Changing a nanobody against a zinc-ribbon domain-containing protein

The target is a zinc-ribbon domain-containing protein from Pseudomonadaceae, possibly a single domain of it: MALIECHECKREISDQAKVCPGCGAKVRGEPKSYAWLWTILILLAGFVWYSTVTTKEQRQDQMAYELCLQDMKKFPGNPIVAGTCTMLRDKYKAKYHREP

The starting nanobody, numbered sequentially along its chain, is: QVKLEESGGGSVQAGGSLRLSCAASGHIGRLYSMGWFRQVPGKEREGVARIIARLDLTWYADSVRDRFTISQDNAKNTVYLQMNSLKLEDTAIYYCTLYDFGGSSDPEYYLVWGQGTQVTVSS

Every structure and every shift in binding here comes from computation, not from experiment.

We begin with Ile52Leu, Leu57Asn and Tyr99Leu in the nanobody, and predicted affinity falls sharply. In the starting design, Ile52 and Leu57 of CDR2 flank the target's Met87. Tyr99, in CDR3, lies against the target's Cys68, Ile80, Val81 and Thr84 and hydrogen bonds to Asp71. Leucine cannot make that bond, which may matter, but the mutant has no reliable modelled position to check.

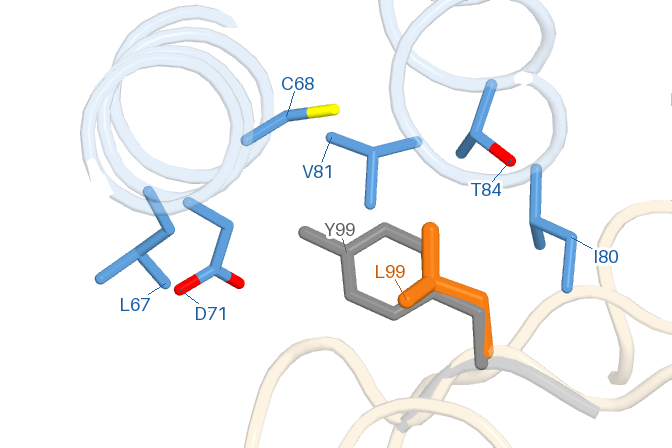
Tyr99Leu is overlaid on the earlier pose near the target's Cys68, Asp71 and Ile80, with the old side chain gray, the new one orange and target residues blue. In every panel, a dashed line is a polar contact in that particular model; a bond that most other predictions lack is treated as absent in the text.

Next come Trp59Phe and Pro107Met, which score far below the starting design. Trp59 in CDR2 rests on the target's Met87, and Pro107 in CDR3 on its Phe75. A smaller ring might cover the methionine less well, and losing proline might loosen the loop, though the mutant's placement is too uncertain to tell.

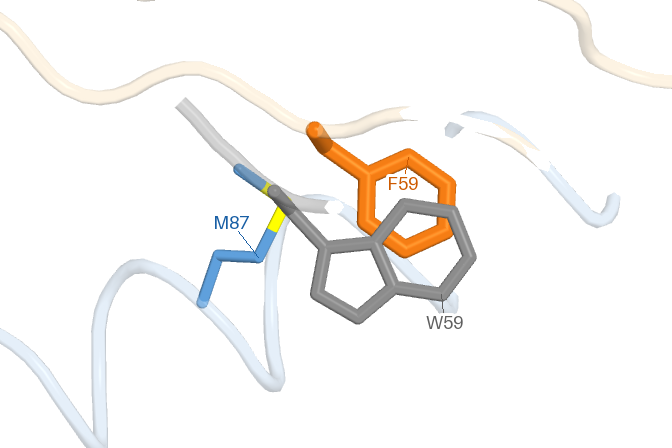
Trp59Phe is shown beside the target's Met87.

Leu57Trp, Phe101Trp and Pro107Glu together are predicted to be deleterious. Phe101, in CDR3, ordinarily meets the target's Ala64, Thr84 and Leu88, where tryptophan may be too bulky. Glutamate also puts a charge where proline touched the target's Phe75. With no dependable pose, both explanations are guesses.

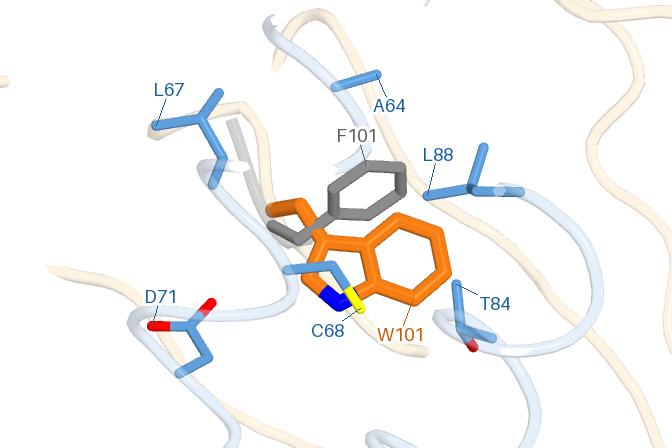
Phe101Trp is superimposed on the earlier pose among the target's Ala64, Thr84 and Leu88.

With Arg50Tyr, Leu57Asn and Tyr110Ile, predicted affinity decreases greatly. Arg50 of CDR2 runs along the target's Thr84 and Met87 and hydrogen bonds to the backbone of Gly83, while Tyr110 of CDR3 touches the target's Phe75. The mutant gives up arginine's reach, a hydrophobic side chain and an aromatic ring at once, and its new contacts cannot be established.

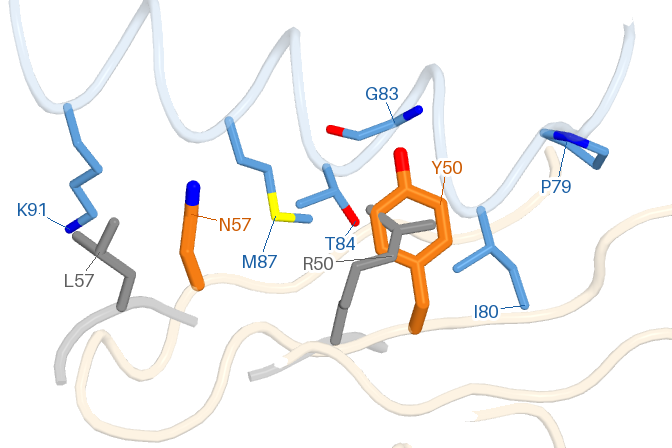
Arg50Tyr and Leu57Asn appear with the target's Gly83, Thr84, Met87 and Lys91.

Now take Phe101Ile and Leu111Trp, both in CDR3. Predicted affinity rises sharply. Ile101 keeps the target's Thr84 and trades Ala64 and Leu88 for Cys68. Trp111 retains leucine's contacts with the target's Phe75, Ile80 and Val81 and extends to Asn78. Nearby, the nanobody's Gly102 gains a backbone hydrogen bond to the target's Asp71, and framework residue Trp113 reaches the target's Pro79. A compact side chain at one spot and a broad ring at the other may seat the loop better, though we cannot divide the credit. We carry both forward in the best design so far.

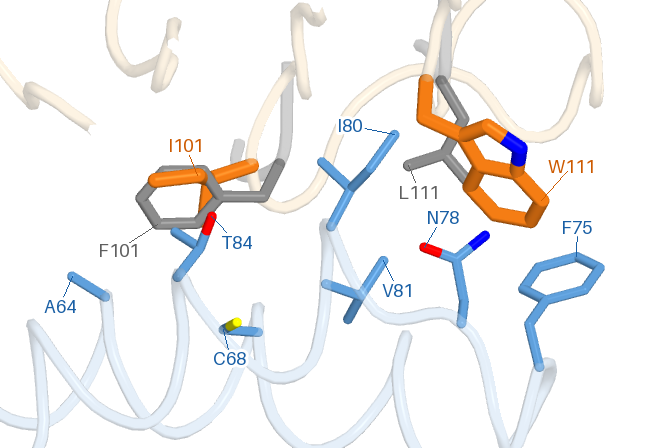
Phe101Ile and Leu111Trp are drawn with the target's Cys68, Phe75, Asn78, Ile80 and Thr84.

On that background, Thr97Val and Tyr99Lys score far below the best design so far. Thr97 in CDR3 touches the target's Ile80, which valine could plausibly do too. Lysine might pair with the target's Asp71, but it lacks tyrosine's flat face for the hydrophobic surface around it. No trustworthy pose emerges to test this.

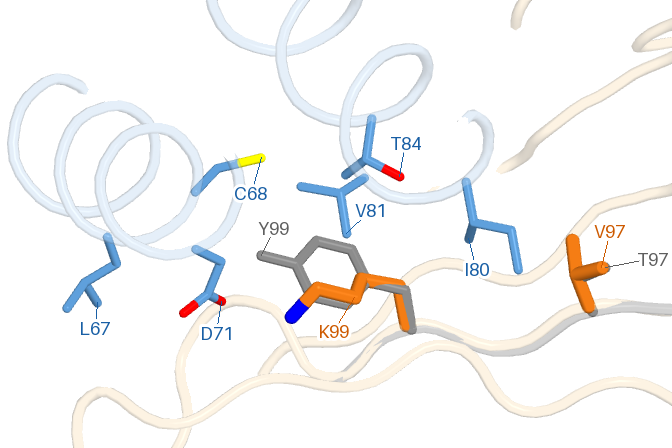
Thr97Val and Tyr99Lys are laid onto the earlier pose near the target's Asp71, Ile80 and Val81.

The combination of Ile52Phe, Tyr99Trp and Ile101Val is predicted to be strongly deleterious. It enlarges the side chain facing the target's Met87 and Leu88 and shortens the one against Cys68 and Thr84. Position 99 stays aromatic but changes shape and loses the hydroxyl suited to the target's Asp71. Poor fit is a reasonable inference, although the mutant cannot be placed with confidence.

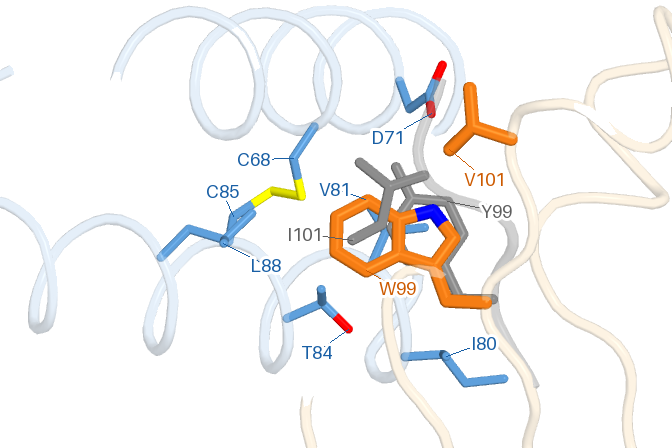
Tyr99Trp and Ile101Val are overlaid on the earlier pose beside the target's Cys68, Asp71 and Thr84.

Predicted affinity also falls steeply with Arg50Gln, Leu57Ile and Trp59Lys, all in CDR2. Here we can inspect the result. Gln50 hydrogen bonds to the target's Thr84 and the backbone of Ile80, Ile57 touches Met87 as well as Lys91, and Lys59 still meets Met87. The nanobody's Trp113 loses the target's Pro79, but the contacts hardly explain so large a drop. Perhaps a charged, flexible lysine covers methionine less well than tryptophan does.

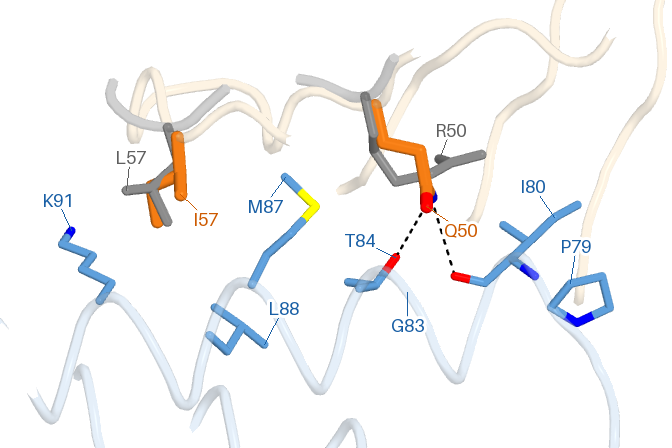
Arg50Gln and Leu57Ile are shown with the target's Ile80, Thr84, Met87 and Lys91.

Pairing Leu31Val with Ile101Phe gives a large decrease in predicted affinity. Leu31 in CDR1 touches the target's Ala64, and valine may fall short of it. Restoring phenylalanine may disturb the fit that isoleucine finds against the target's Cys68. The pose is unresolved, and with position 31 changed too, this is no clean test of the reversal.

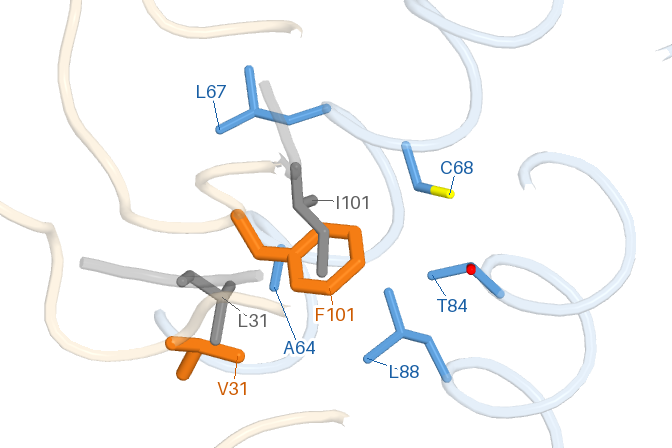
Leu31Val and Ile101Phe appear near the target's Ala64, Cys68 and Thr84.

A mutant carrying Leu31Trp, Ser33Asn and Ile51Leu scores far below the best design so far. Ser33 in CDR1 hydrogen bonds to the target's Thr84, while Ile51 in CDR2 only grazes Met87. Larger side chains at 31 and 33 could crowd the target helices, but there is no firm pose to show it.

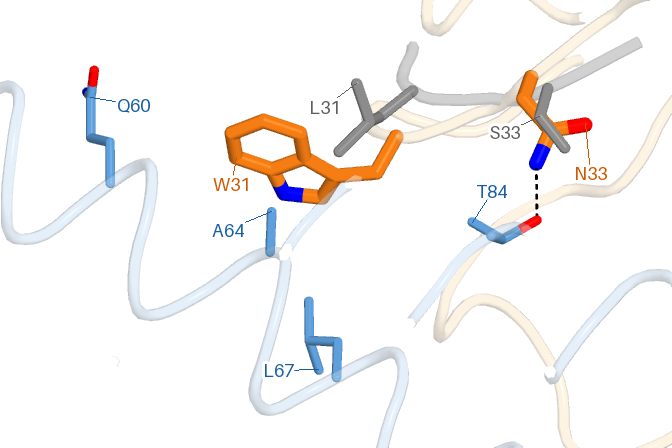
Leu31Trp and Ser33Asn are drawn beside the target's Ala64, Leu67 and Thr84.

Then we have Ile52Val, Leu57Phe and Ser105Leu, and predicted affinity increases. In the preceding design, Leu57 meets only the target's Lys91. Phe57 spreads across Asp61, Met87, Leu88 and Lys91, while Val52 keeps Met87 and gives up Leu88. The smaller valine may leave room for the ring to lie against these nonpolar side chains and the stem of the lysine. The nanobody's Thr58 also gains a backbone hydrogen bond to the target's Lys91. Position 105 in CDR3 has no consistent target contact before or after. All three changes join the best design so far.

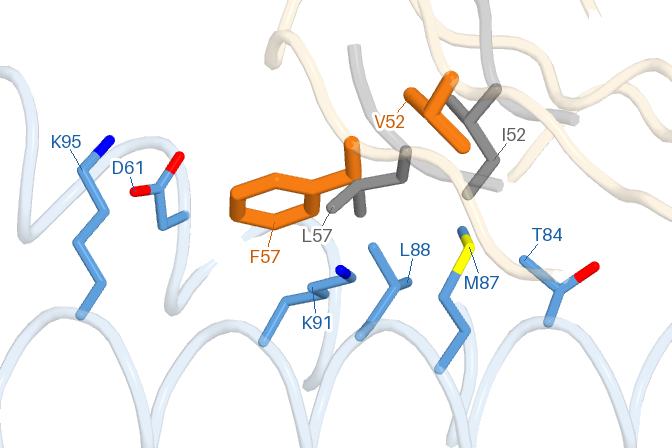
Ile52Val and Leu57Phe are shown with the target's Asp61, Met87, Leu88 and Lys91.

Arg50Pro with Leu55Gly is predicted to be highly deleterious. Proline cannot reproduce arginine's hydrogen bond to the target's Gly83 backbone, and it may distort the nanobody's strand. Leu55 in CDR2 only brushes the target's Asp61, Ala64 and Leu88, but glycine could make its loop floppier. The mutant's binding position remains undetermined.

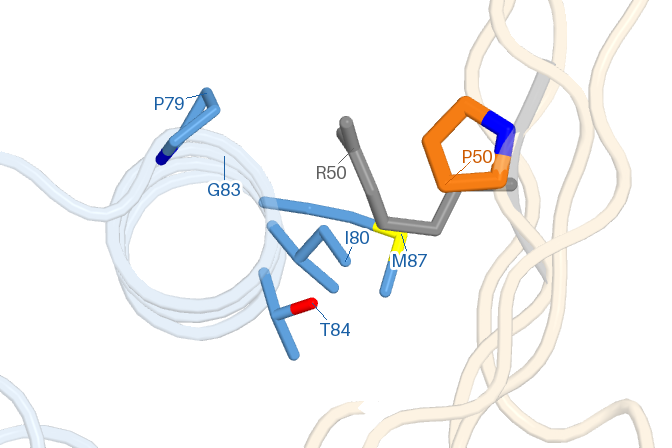
Arg50Pro is superimposed on the earlier pose near the target's Gly83, Thr84 and Met87.

For Thr58Met and Asp100Tyr, predicted affinity falls. Position 58 keeps its hydrogen bond to the target's Lys91, as a backbone bond can, and position 100 in CDR3 stays at the fringe of the target's Asp71. The nanobody's Gly103 and Ser104 gain hydrogen bonds to that aspartate, while its Arg50 loses hold of the target's Gly83. The gains apparently do not compensate, but the contacts offer no clear cause.

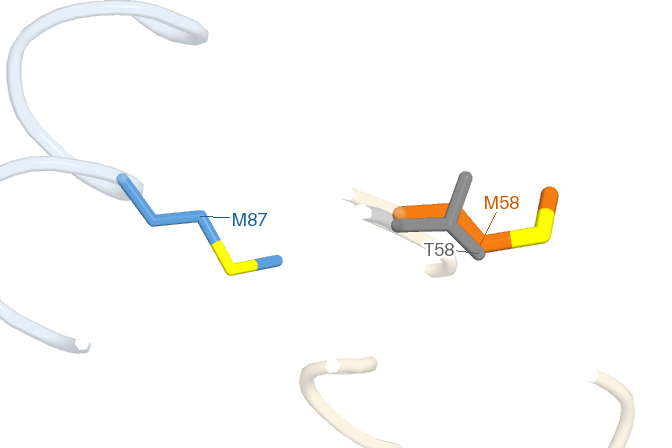
Thr58Met appears beside the target's Met87.

The mutant with Thr58Trp, Tyr110His and Trp111Gln scores below the best design so far. Again the backbone bond at 58 survives. His110 stays against the target's Asp71 and Phe75, exchanging tyrosine's hydrogen bond to Lys74 for one to Asp71. Gln111 hydrogen bonds to the target's Asn78 and still touches Ile80, but loses Phe75 and Val81. A polar bond is probably a poor trade for that hydrophobic cover.

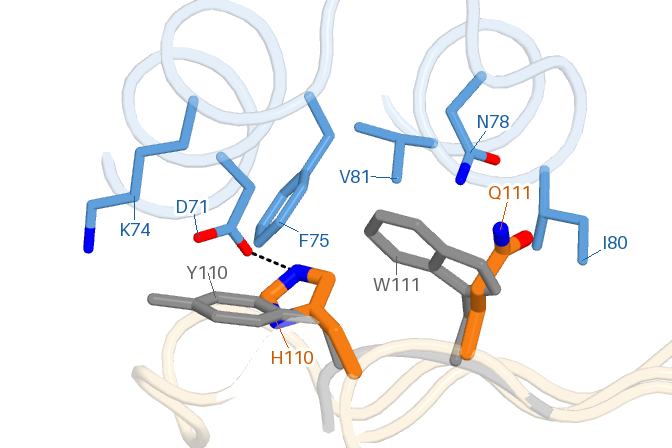
Tyr110His and Trp111Gln are drawn with the target's Asp71, Lys74, Phe75, Asn78 and Val81.

Leu31Ile and Tyr99Leu bring a steep decrease in predicted affinity. Isoleucine moves the branch point of the side chain facing the target's Ala64, while leucine removes both the ring and the hydrogen bond to the target's Asp71. The second looks the greater loss, though no convincing pose is available to confirm it.

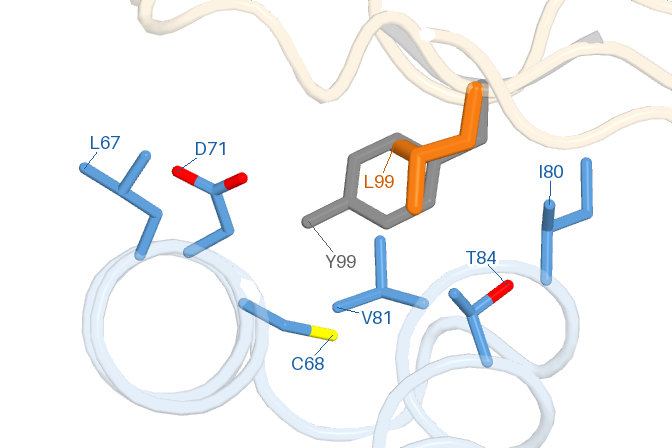
Tyr99Leu is laid onto the earlier pose among the target's Cys68, Asp71, Ile80 and Val81.

Phe57Met plus Tyr99Val scores far below the best design so far. Both changes remove aromatic rings, one from the target's Met87 and Leu88, the other from the surface around its Cys68 and Ile80. Valine is probably too short to fill tyrosine's place and cannot bond to Asp71 through its side chain. Where this mutant sits is unclear.

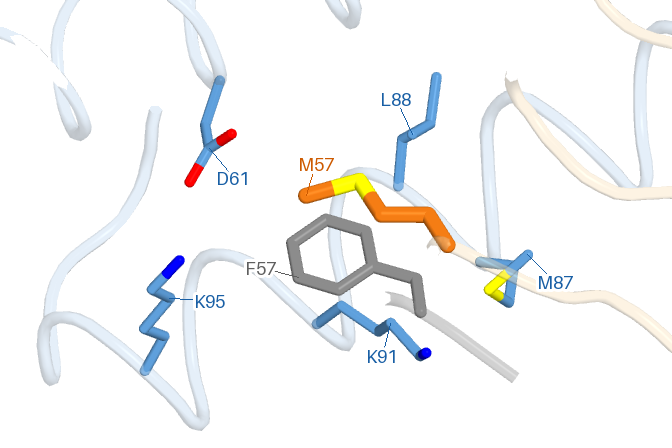
Phe57Met is shown near the target's Asp61, Met87, Leu88 and Lys91.

With Leu55Phe, Phe57Met and Tyr110Gln, predicted affinity falls a long way. Phe55 settles against the target's Ala64 and Leu88, and Met57 keeps Met87, Leu88 and Lys91 but loses Asp61. Gln110 hydrogen bonds to the target's Asp71, yet gives up Phe75 and the bond to Lys74. The nanobody's Arg50 also loses the target's Gly83. The new ring at 55 seemingly cannot make up for those removed at 57 and 110.

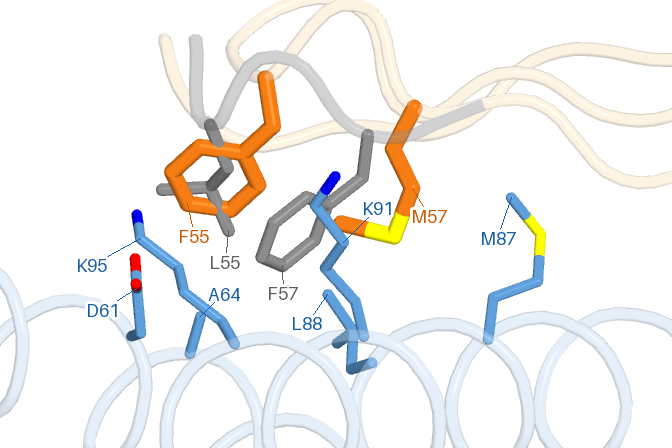
Leu55Phe and Phe57Met appear with the target's Asp61, Ala64, Met87 and Leu88.

The best design overall therefore carries Ile52Val, Leu57Phe, Phe101Ile, Ser105Leu and Leu111Trp. It scores far above the start, and its interface is predicted with confidence. Its sequence is: QVKLEESGGGSVQAGGSLRLSCAASGHIGRLYSMGWFRQVPGKEREGVARIVARLDFTWYADSVRDRFTISQDNAKNTVYLQMNSLKLEDTAIYYCTLYDIGGSLDPEYYWVWGQGTQVTVSS

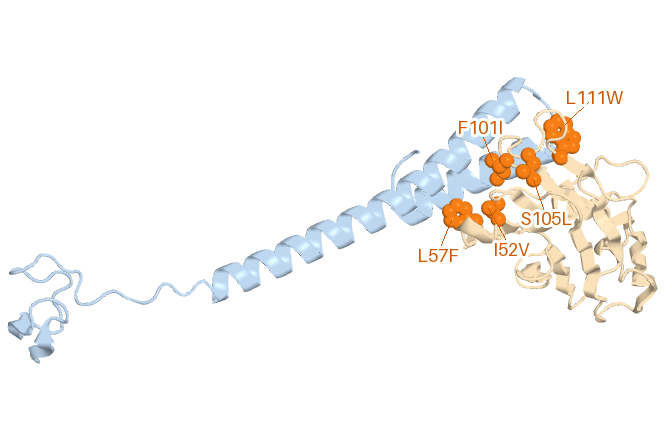
The whole final complex shows the target in pale blue and the nanobody in pale orange, with side chains that differ from the start as orange spheres.

So what does this target want? The predictions favor hydrophobic cover over a largely helical surface, with hydrogen bonds alongside. At the center, they favor the nanobody's Tyr99, which spans the target's Cys68, Ile80, Val81 and Thr84 and bonds to Asp71, with a compact isoleucine at 101. Around the target's Phe75 and Ile80, they favor broad rings at nanobody positions 110 and 111, supported by Phe37, Thr97 and Trp113. Around the target's Met87, Leu88 and Lys91, they favor phenylalanine at 57 beside a small valine at 52, with long Arg50 and aromatic Trp59 retained. In CDR1, they favor keeping Leu31 against the target's Ala64 and a small Ser33 bonded to its Thr84.

Every mutant that replaces Tyr99 or Arg50 scores far lower, and swapping the interface rings for polar side chains accompanies lower predicted affinity even when new hydrogen bonds appear. Those are the changes the predictions advise against, with the caution that changes always come in groups here, so no single residue's contribution is isolated.